# Minibinder design against a bacterial exodeoxyribonuclease X-like protein

Target sequence: MSSNGSPVTGVIDENLVIIDFGKYEGKTVEQIAELDPVFYDRLASEKENGIFAIRRHRDKTFRLYLNPLSMMDH

Starting binder sequence: SEEAQARYLYRQTKKQVEKIERMLEEGKLSPKEKKIILKHLEELREQAIDMAEDFPPLKAMYDELVKRKEKAIKKIEESQ

Here is the predicted structure of the unmutated complex.
Amino acid sequence: MSSNGSPVTGVIDENLVIIDFGKYEGKTVEQIAELDPVFYDRLASEKENGIFAIRRHRDKTFRLYLNPLSMMDH
Amino acid sequence: SEEAQARYLYRQTKKQVEKIERMLEEGKLSPKEKKIILKHLEELREQAIDMAEDFPPLKAMYDELVKRKEKAIKKIEESQ
């Protein structure tokens, strides 16, 4: 696939992206890759399905968040 | 680079706005779904305003997304 960089965070370094949901809320994607590789692989798979997205928080950090559009029947 | 990151976020956010616009055009959203989309649009609009301010070379692109989000918000509010 043509994702440049990380399969989860794209061109944004994984140490700069903080997960905003789930049991690892507050940890970077890089930390998750080390702590729970199975969960990380699920994130990589679910990125292709639009389940989550990346946003820039007002505090200027990058956040991985659940995309509410992915949960709608359309 | 910071600009590459901002362009990546722009593309991702634009796809979400386009999906919302299609869902609104189809006219099959429940009242609950409209409330969820409204909250999400407000958050995406705030982020786009911040991005336009923080990344001047991309300001025009992000300002356009702000306008599209405002239009979508208004359409939802008028449909309720």

The target is a bacterial exodeoxyribonuclease X-like C-terminal domain-containing protein, possibly a single domain of it. Its site includes a hydrophobic patch (I12, I54, F62), a basic stretch (R55, R56, R58, K60) and a C-terminal region (Y65, P68, L69, M72, H74). The 80-residue binder meets these mainly through helices 1 and 2.

All structures and changes in binding here come from computation, not experiment. Each mutant is compared with the parent sequence, the best design up to that point.

## 1. Q5E, Q12R, M23R, Q47E

Binder Q5 rests against target I12 and F62, and M23 against target M72 and H74. Binder Q12 and Q47 hydrogen-bond to the target backbone at I54 and R56, respectively.

Computed binding goes down, and the parent stays. R23 and E47 form salt bridges with target D73 and R55, but the backbone bonds disappear, as does binder E33's bond to target H74. The new charge pairs may not repay those losses.

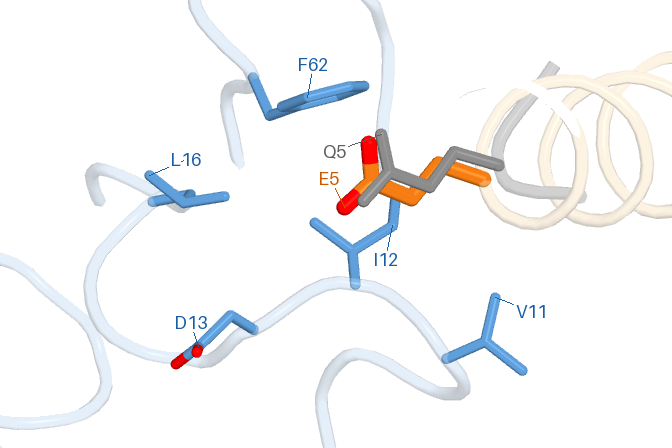
Q5E beside target V11, I12, L16 and F62, with the old side chain gray, the new one orange and target residues blue. Throughout, dashed lines are the polar contacts of just the one model drawn; the description keeps to bonds found in a majority of the models.

## 2. L29I

L29, in a binder loop, lies against target H74. The predicted effect is neutral, so leucine stays. Isoleucine only grazes the histidine, suggesting that this contact contributes little.

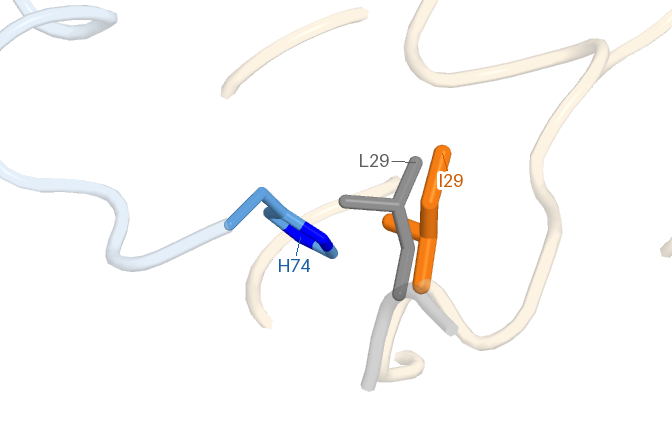
L29I beside target H74.

## 3. Q47L

On helix 2, Q47 touches target R55 and hydrogen-bonds to the backbone of target R56.

Computed binding goes up, and this mutant becomes the parent sequence. Leucine gives up the hydrogen bond and lies against target R55, H57 and R58. Arginine stems and histidine rings offer surface for nonpolar packing, which probably explains why leucine suits so charged a stretch.

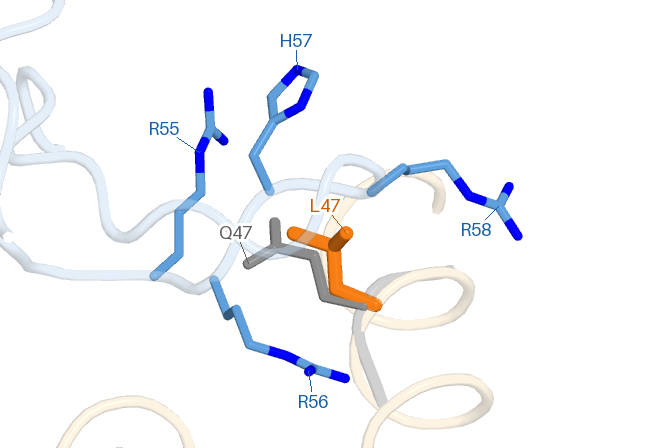
Q47L with target R55, R56, H57 and R58.

## 4. E33L

E33, early in helix 2, touches target M72 and hydrogen-bonds to target H74.

The predicted effect is strongly negative, and glutamate stays. Leucine still reaches target M72 but cannot form the hydrogen bond, and binder L47 loses target R58. A polar or acidic group seems to matter here beyond simple packing.

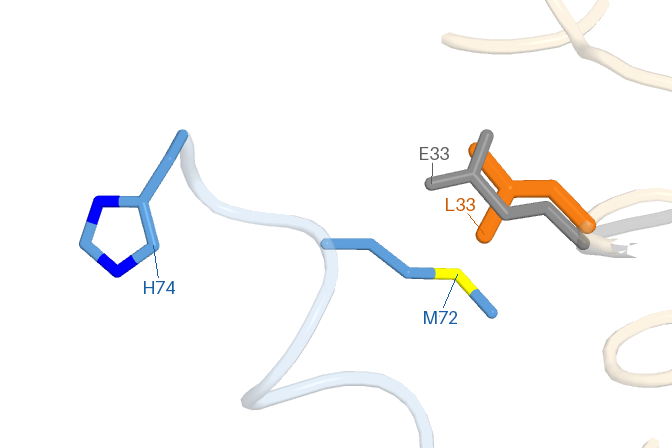
E33L near target M72 and H74.

## 5. Q5D, K19I, L29Y, H40W

Binder Q5 contacts target I12 and F62, K19 meets target L69, L29 lies near target H74, and H40 sits against target Y65 and P68.

Computed binding goes down sharply, and the mutant is dropped. It cannot be placed reliably on the target. Tryptophan may crowd position 40, but no single substitution can be blamed.

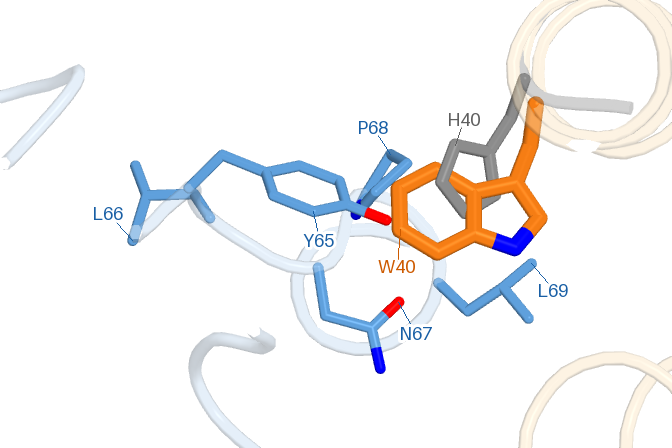
H40W with target Y65, N67, P68 and L69.

## 6. Q16M, I37K, E46K, D54H

Q16 hydrogen-bonds to target Y65, and I37 touches target M72. E46 forms a salt bridge with target R58, as D54 does with target R56 and K60.

The set has a strongly negative predicted effect and is discarded. Its bound arrangement is uncertain. Adding positive charge opposite the basic stretch and putting lysine in a nonpolar contact are both plausible costs.

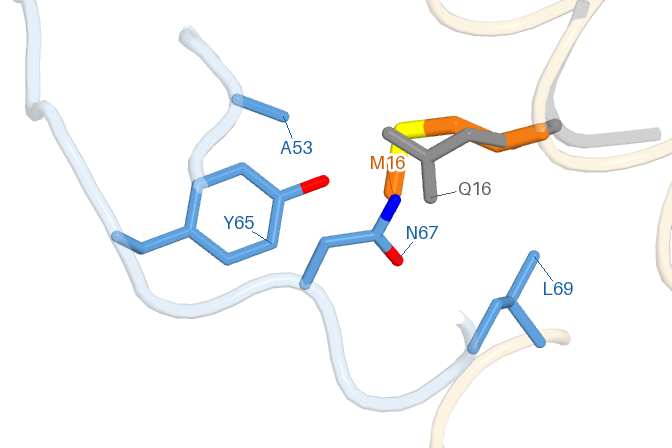
Q16M overlaid on the earlier design's pose, near target A53, Y65, N67 and L69.

## 7. I36F, L44M, D54Q, F55E

I36 contacts target M72, and D54 pairs with target R56 and K60. Binder L44 and F55 just brush target Y65 and R56, respectively.

Computed binding goes far down, leaving the parent in place. F36 reaches target P68, M71 and M72, and E55 pairs with target R56, while M44 makes no lasting contact. The salt bridges of binder D54 vanish, along with that between binder E43 and target R55, perhaps outweighing the gains.

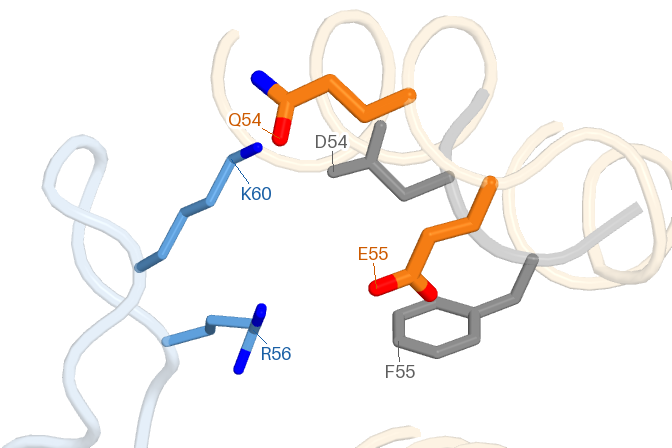
D54Q and F55E beside target R56 and K60.

## 8. Q16H

On helix 1, Q16 hydrogen-bonds to target Y65 and touches target L69. Computed binding holds about level, and glutamine stays. Histidine keeps the leucine contact and bonds to target N67 instead, apparently an even trade.

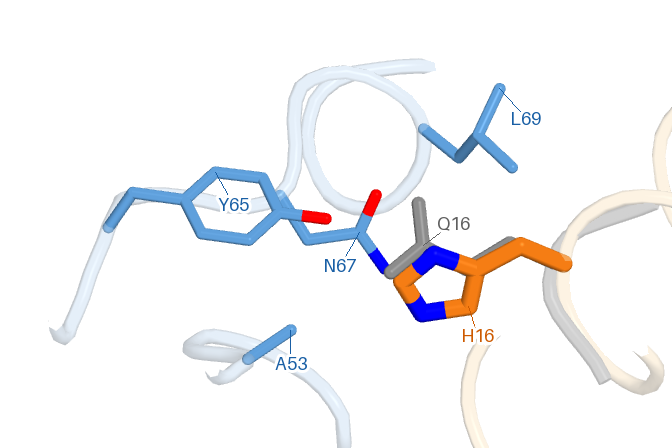
Q16H among target A53, Y65, N67 and L69.

## 9. Q5E

Q5, near the start of helix 1, contacts target I12 and F62. With a neutral predicted effect, the substitution is not adopted. Glutamate keeps the same partners, probably because it resembles glutamine in length and shape.

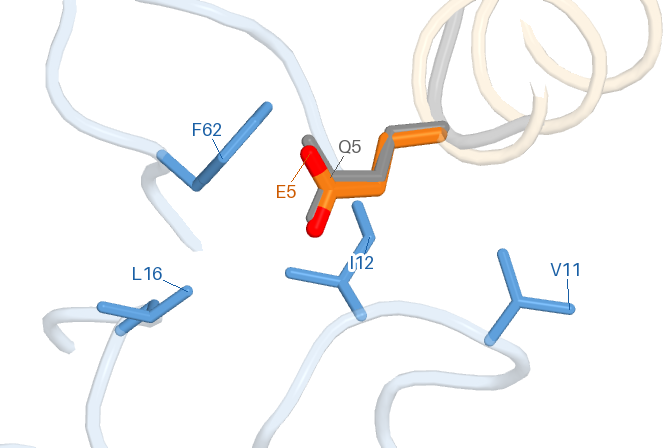
Q5E with target V11, I12, L16 and F62.

## 10. Q5E, K32E, E42K, E46I

Q5 touches target I12 and F62. On helix 2, K32 and E42 have no consistent target partner, while E46 pairs with target R58.

The predicted effect is positive, and all four substitutions enter the parent sequence. E5 keeps its partners, E32 and K42 remain off the interface, and I46 rests against target R58. Binder L47 and F55 gain contact with target R56, and Q12 regains its backbone bond to target I54. Since Q5E alone is neutral, nonpolar packing at 46 is a plausible cause, though no mutant isolates it.

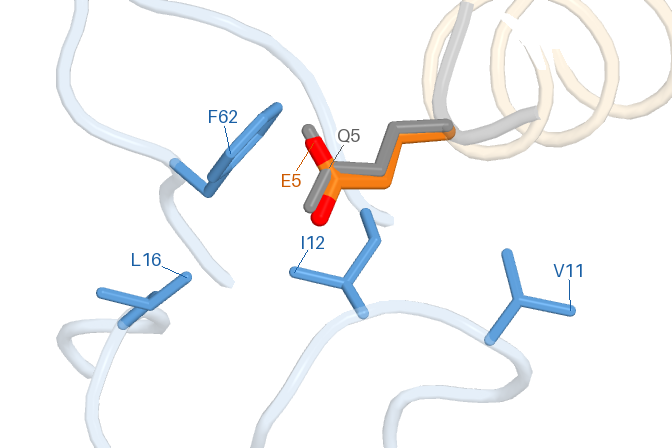
Q5E near target V11, I12, L16 and F62.

## 11. Q16H

In the new parent, Q16 still bonds to target Y65 and touches target L69. Computed binding is essentially unchanged, so the parent stands. Histidine retains only the leucine contact, suggesting that a hydrogen bond here is dispensable.

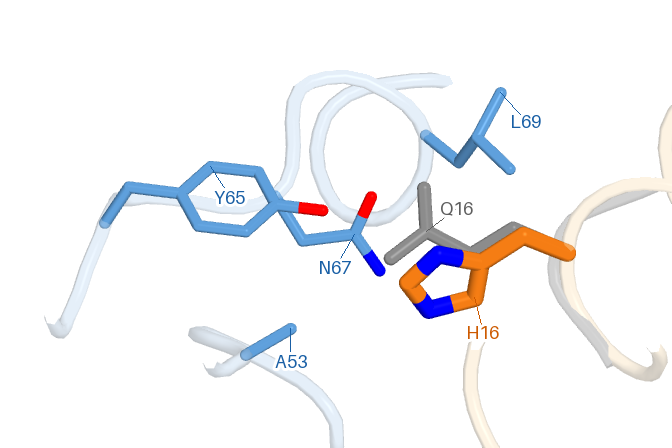
Q16H beside target A53, Y65, N67 and L69.

## 12. I36N

I36 on helix 2 leans against target M72. The predicted effect is neutral, and isoleucine stays. Asparagine scarcely reaches the methionine, and binder K19 loses a backbone bond to target L69, so neither interaction appears essential.

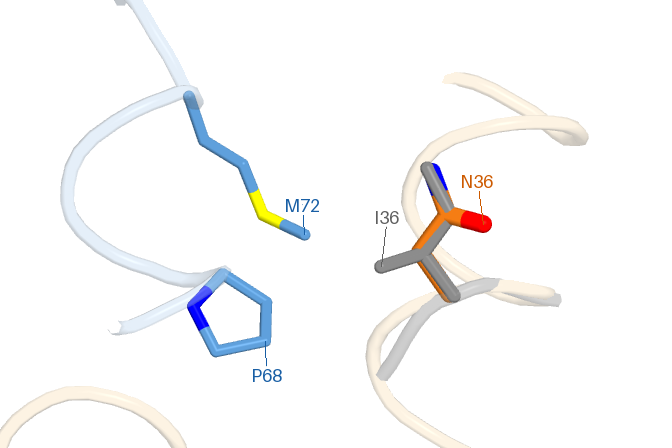
I36N near target P68 and M72.

## 13. E5F, K28F, H40V, I46D

E5 contacts target I12 and F62, and loop residue K28 skims target H74. H40 meets target Y65 and P68, and I46 meets target R58.

Computed binding goes down steeply, and nothing is carried forward. No dependable complex emerges, so contacts cannot explain the drop. Binder H40 is also replaced in mutant 5, which hints at its importance without proving it.

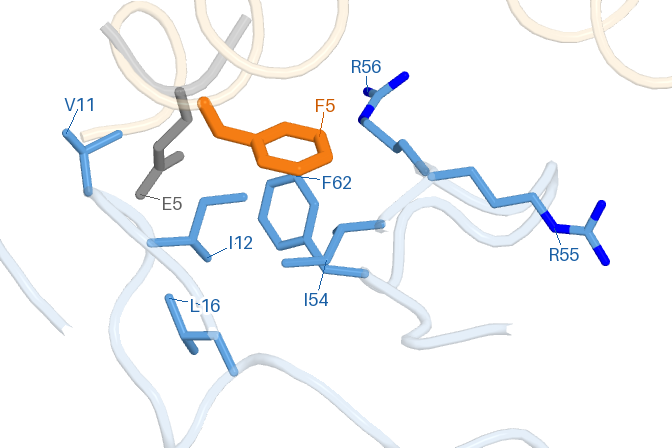
E5F overlaid on the earlier design's pose, near target V11, I12, I54 and F62.

## 14. L9Y, Q12M, I36F, M51W

L9 nestles among target I12, I54, R55 and F62, and Q12 bonds to the target backbone at I54. I36 and M51 touch target M72 and R56, respectively.

A strongly negative predicted effect rules this mutant out. Its position on the target is unresolved. Larger aromatic groups may crowd the interface, and methionine at 12 cannot reproduce glutamine's hydrogen bond.

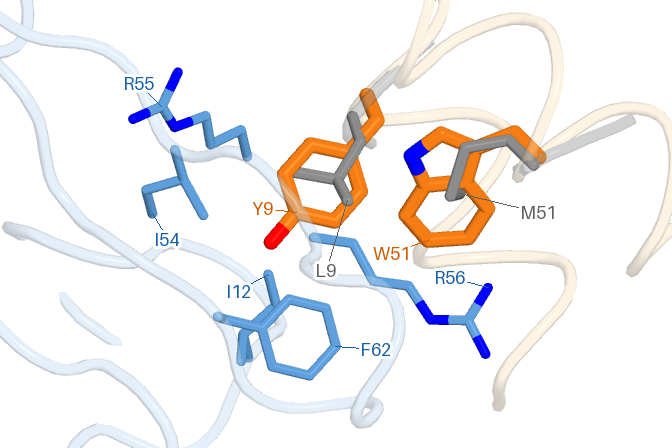
L9Y and M51W with target I12, I54, R55, R56 and F62.

## 15. E78A

E78 on helix 3 has no regular contact with the target. Computed binding hardly moves, and the parent is retained. Alanine also lacks a partner, which likely explains the indifference.

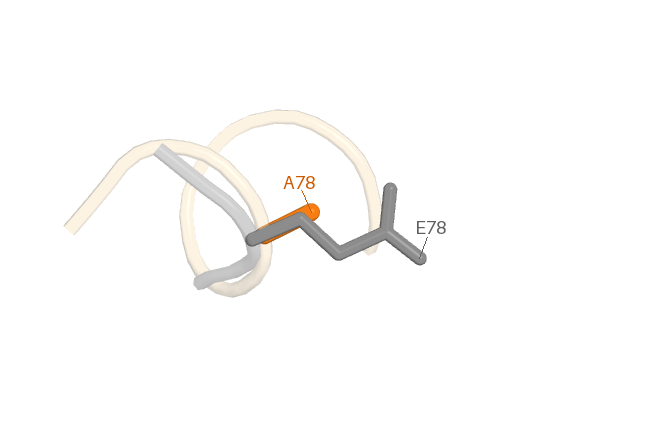
E78A, with no target residue close enough to draw.

## 16. E5I, Y8M, I46W, L47H

E5 touches target I12 and F62, while Y8 lies along target T9 to I12 and hydrogen-bonds to target K47. I46 contacts target R58, and L47 spans target R55 to R58.

The predicted effect is negative, so the set is dropped. I5 adds target V11, but M8 loses target T9 and K47, W46 only grazes target R58, and H47 keeps just target R55 and R56. Binder D50 also loses its salt bridge to target R58. Poorer coverage of that arginine may contribute, as may the missing tyrosine hydroxyl.

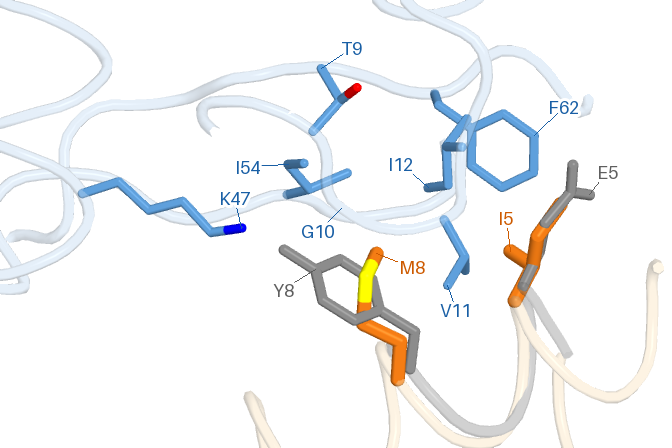
Y8M and E5I with target T9, G10, V11, I12, K47 and F62.

## 17. I36T

The parent's I36 contacts target M72. Computed binding stays about the same, and the substitution is not kept. Threonine, branched like isoleucine, preserves the contact. As with asparagine, a smaller polar residue seems tolerated.

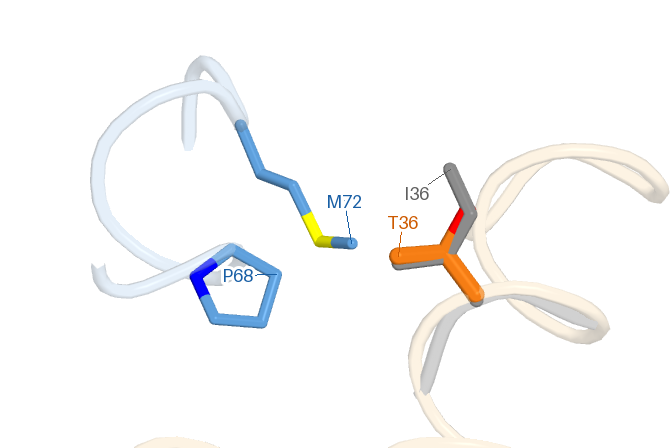
I36T beside target P68 and M72.

## 18. M23I, E33K, I37M, M51W

Binder M23, E33 and I37 surround target M72, with E33 also bonding to target H74. M51 lies against target R56.

Computed binding goes down by a large margin, and the parent stands. The target M72 contacts survive, and W51 adds a backbone bond to target R56. However, K33 loses the histidine bond, L9 loses target I12 and F62, and Q12 loses its backbone bond. Given mutant 4, removing E33 is a likely contributor.

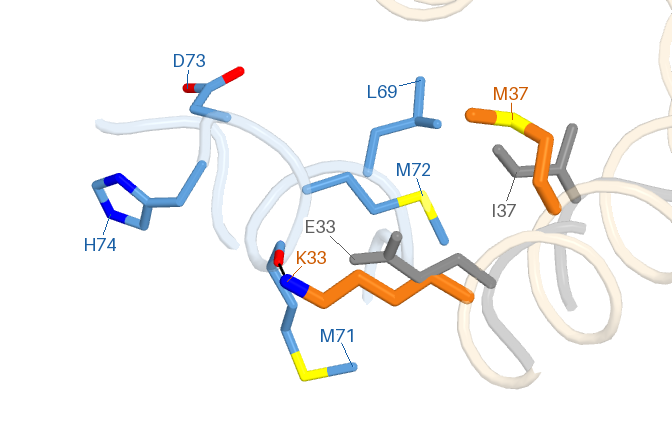
E33K and I37M near target L69, M72, D73 and H74.

## The resulting design and what the target favors

The best design is mutant 10: SEEAEARYLYRQTKKQVEKIERMLEEGKLSPEEKKIILKHLKELRILAIDMAEDFPPLKAMYDELVKRKEKAIKKIEESQ

It carries Q5E, K32E, E42K, E46I and Q47L, with a confidently modelled interface and better predicted binding than the start.

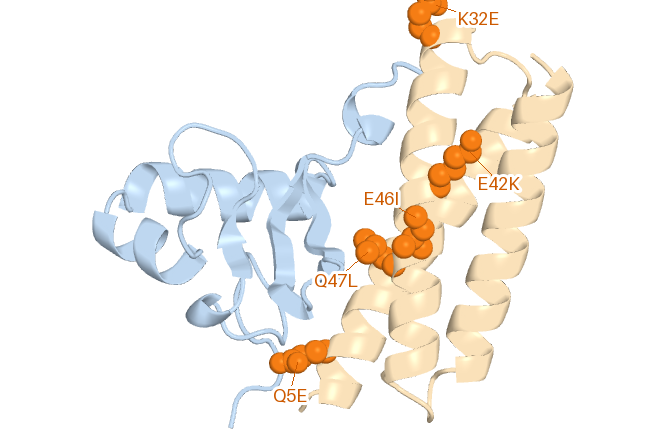
The final complex, with the target pale blue, the binder pale orange and side chains that differ from the start shown as orange spheres.

Along the target's basic stretch, the predictions favor aliphatic packing flanked by acids. Binder L47 has direct support and I46 has support in combination, while E43, D50 and D54 supply salt bridges. At the hydrophobic patch, the favored design uses binder Y8 and L9 for packing and Q12 for a backbone hydrogen bond. At the target's C-terminal region, the predictions favor glutamate at binder position 33, with binder I20, M23, I37 and H40 covering the nearby nonpolar surface.

Binder positions 5, 16, 29, 36 and 78 tolerate the single substitutions tried. The clearest change to avoid is replacing E33. On weaker evidence from combined substitutions, the predictions also disfavor replacing binder Q12, H40 or D54, or putting bulky aromatics at positions 9, 46 or 51.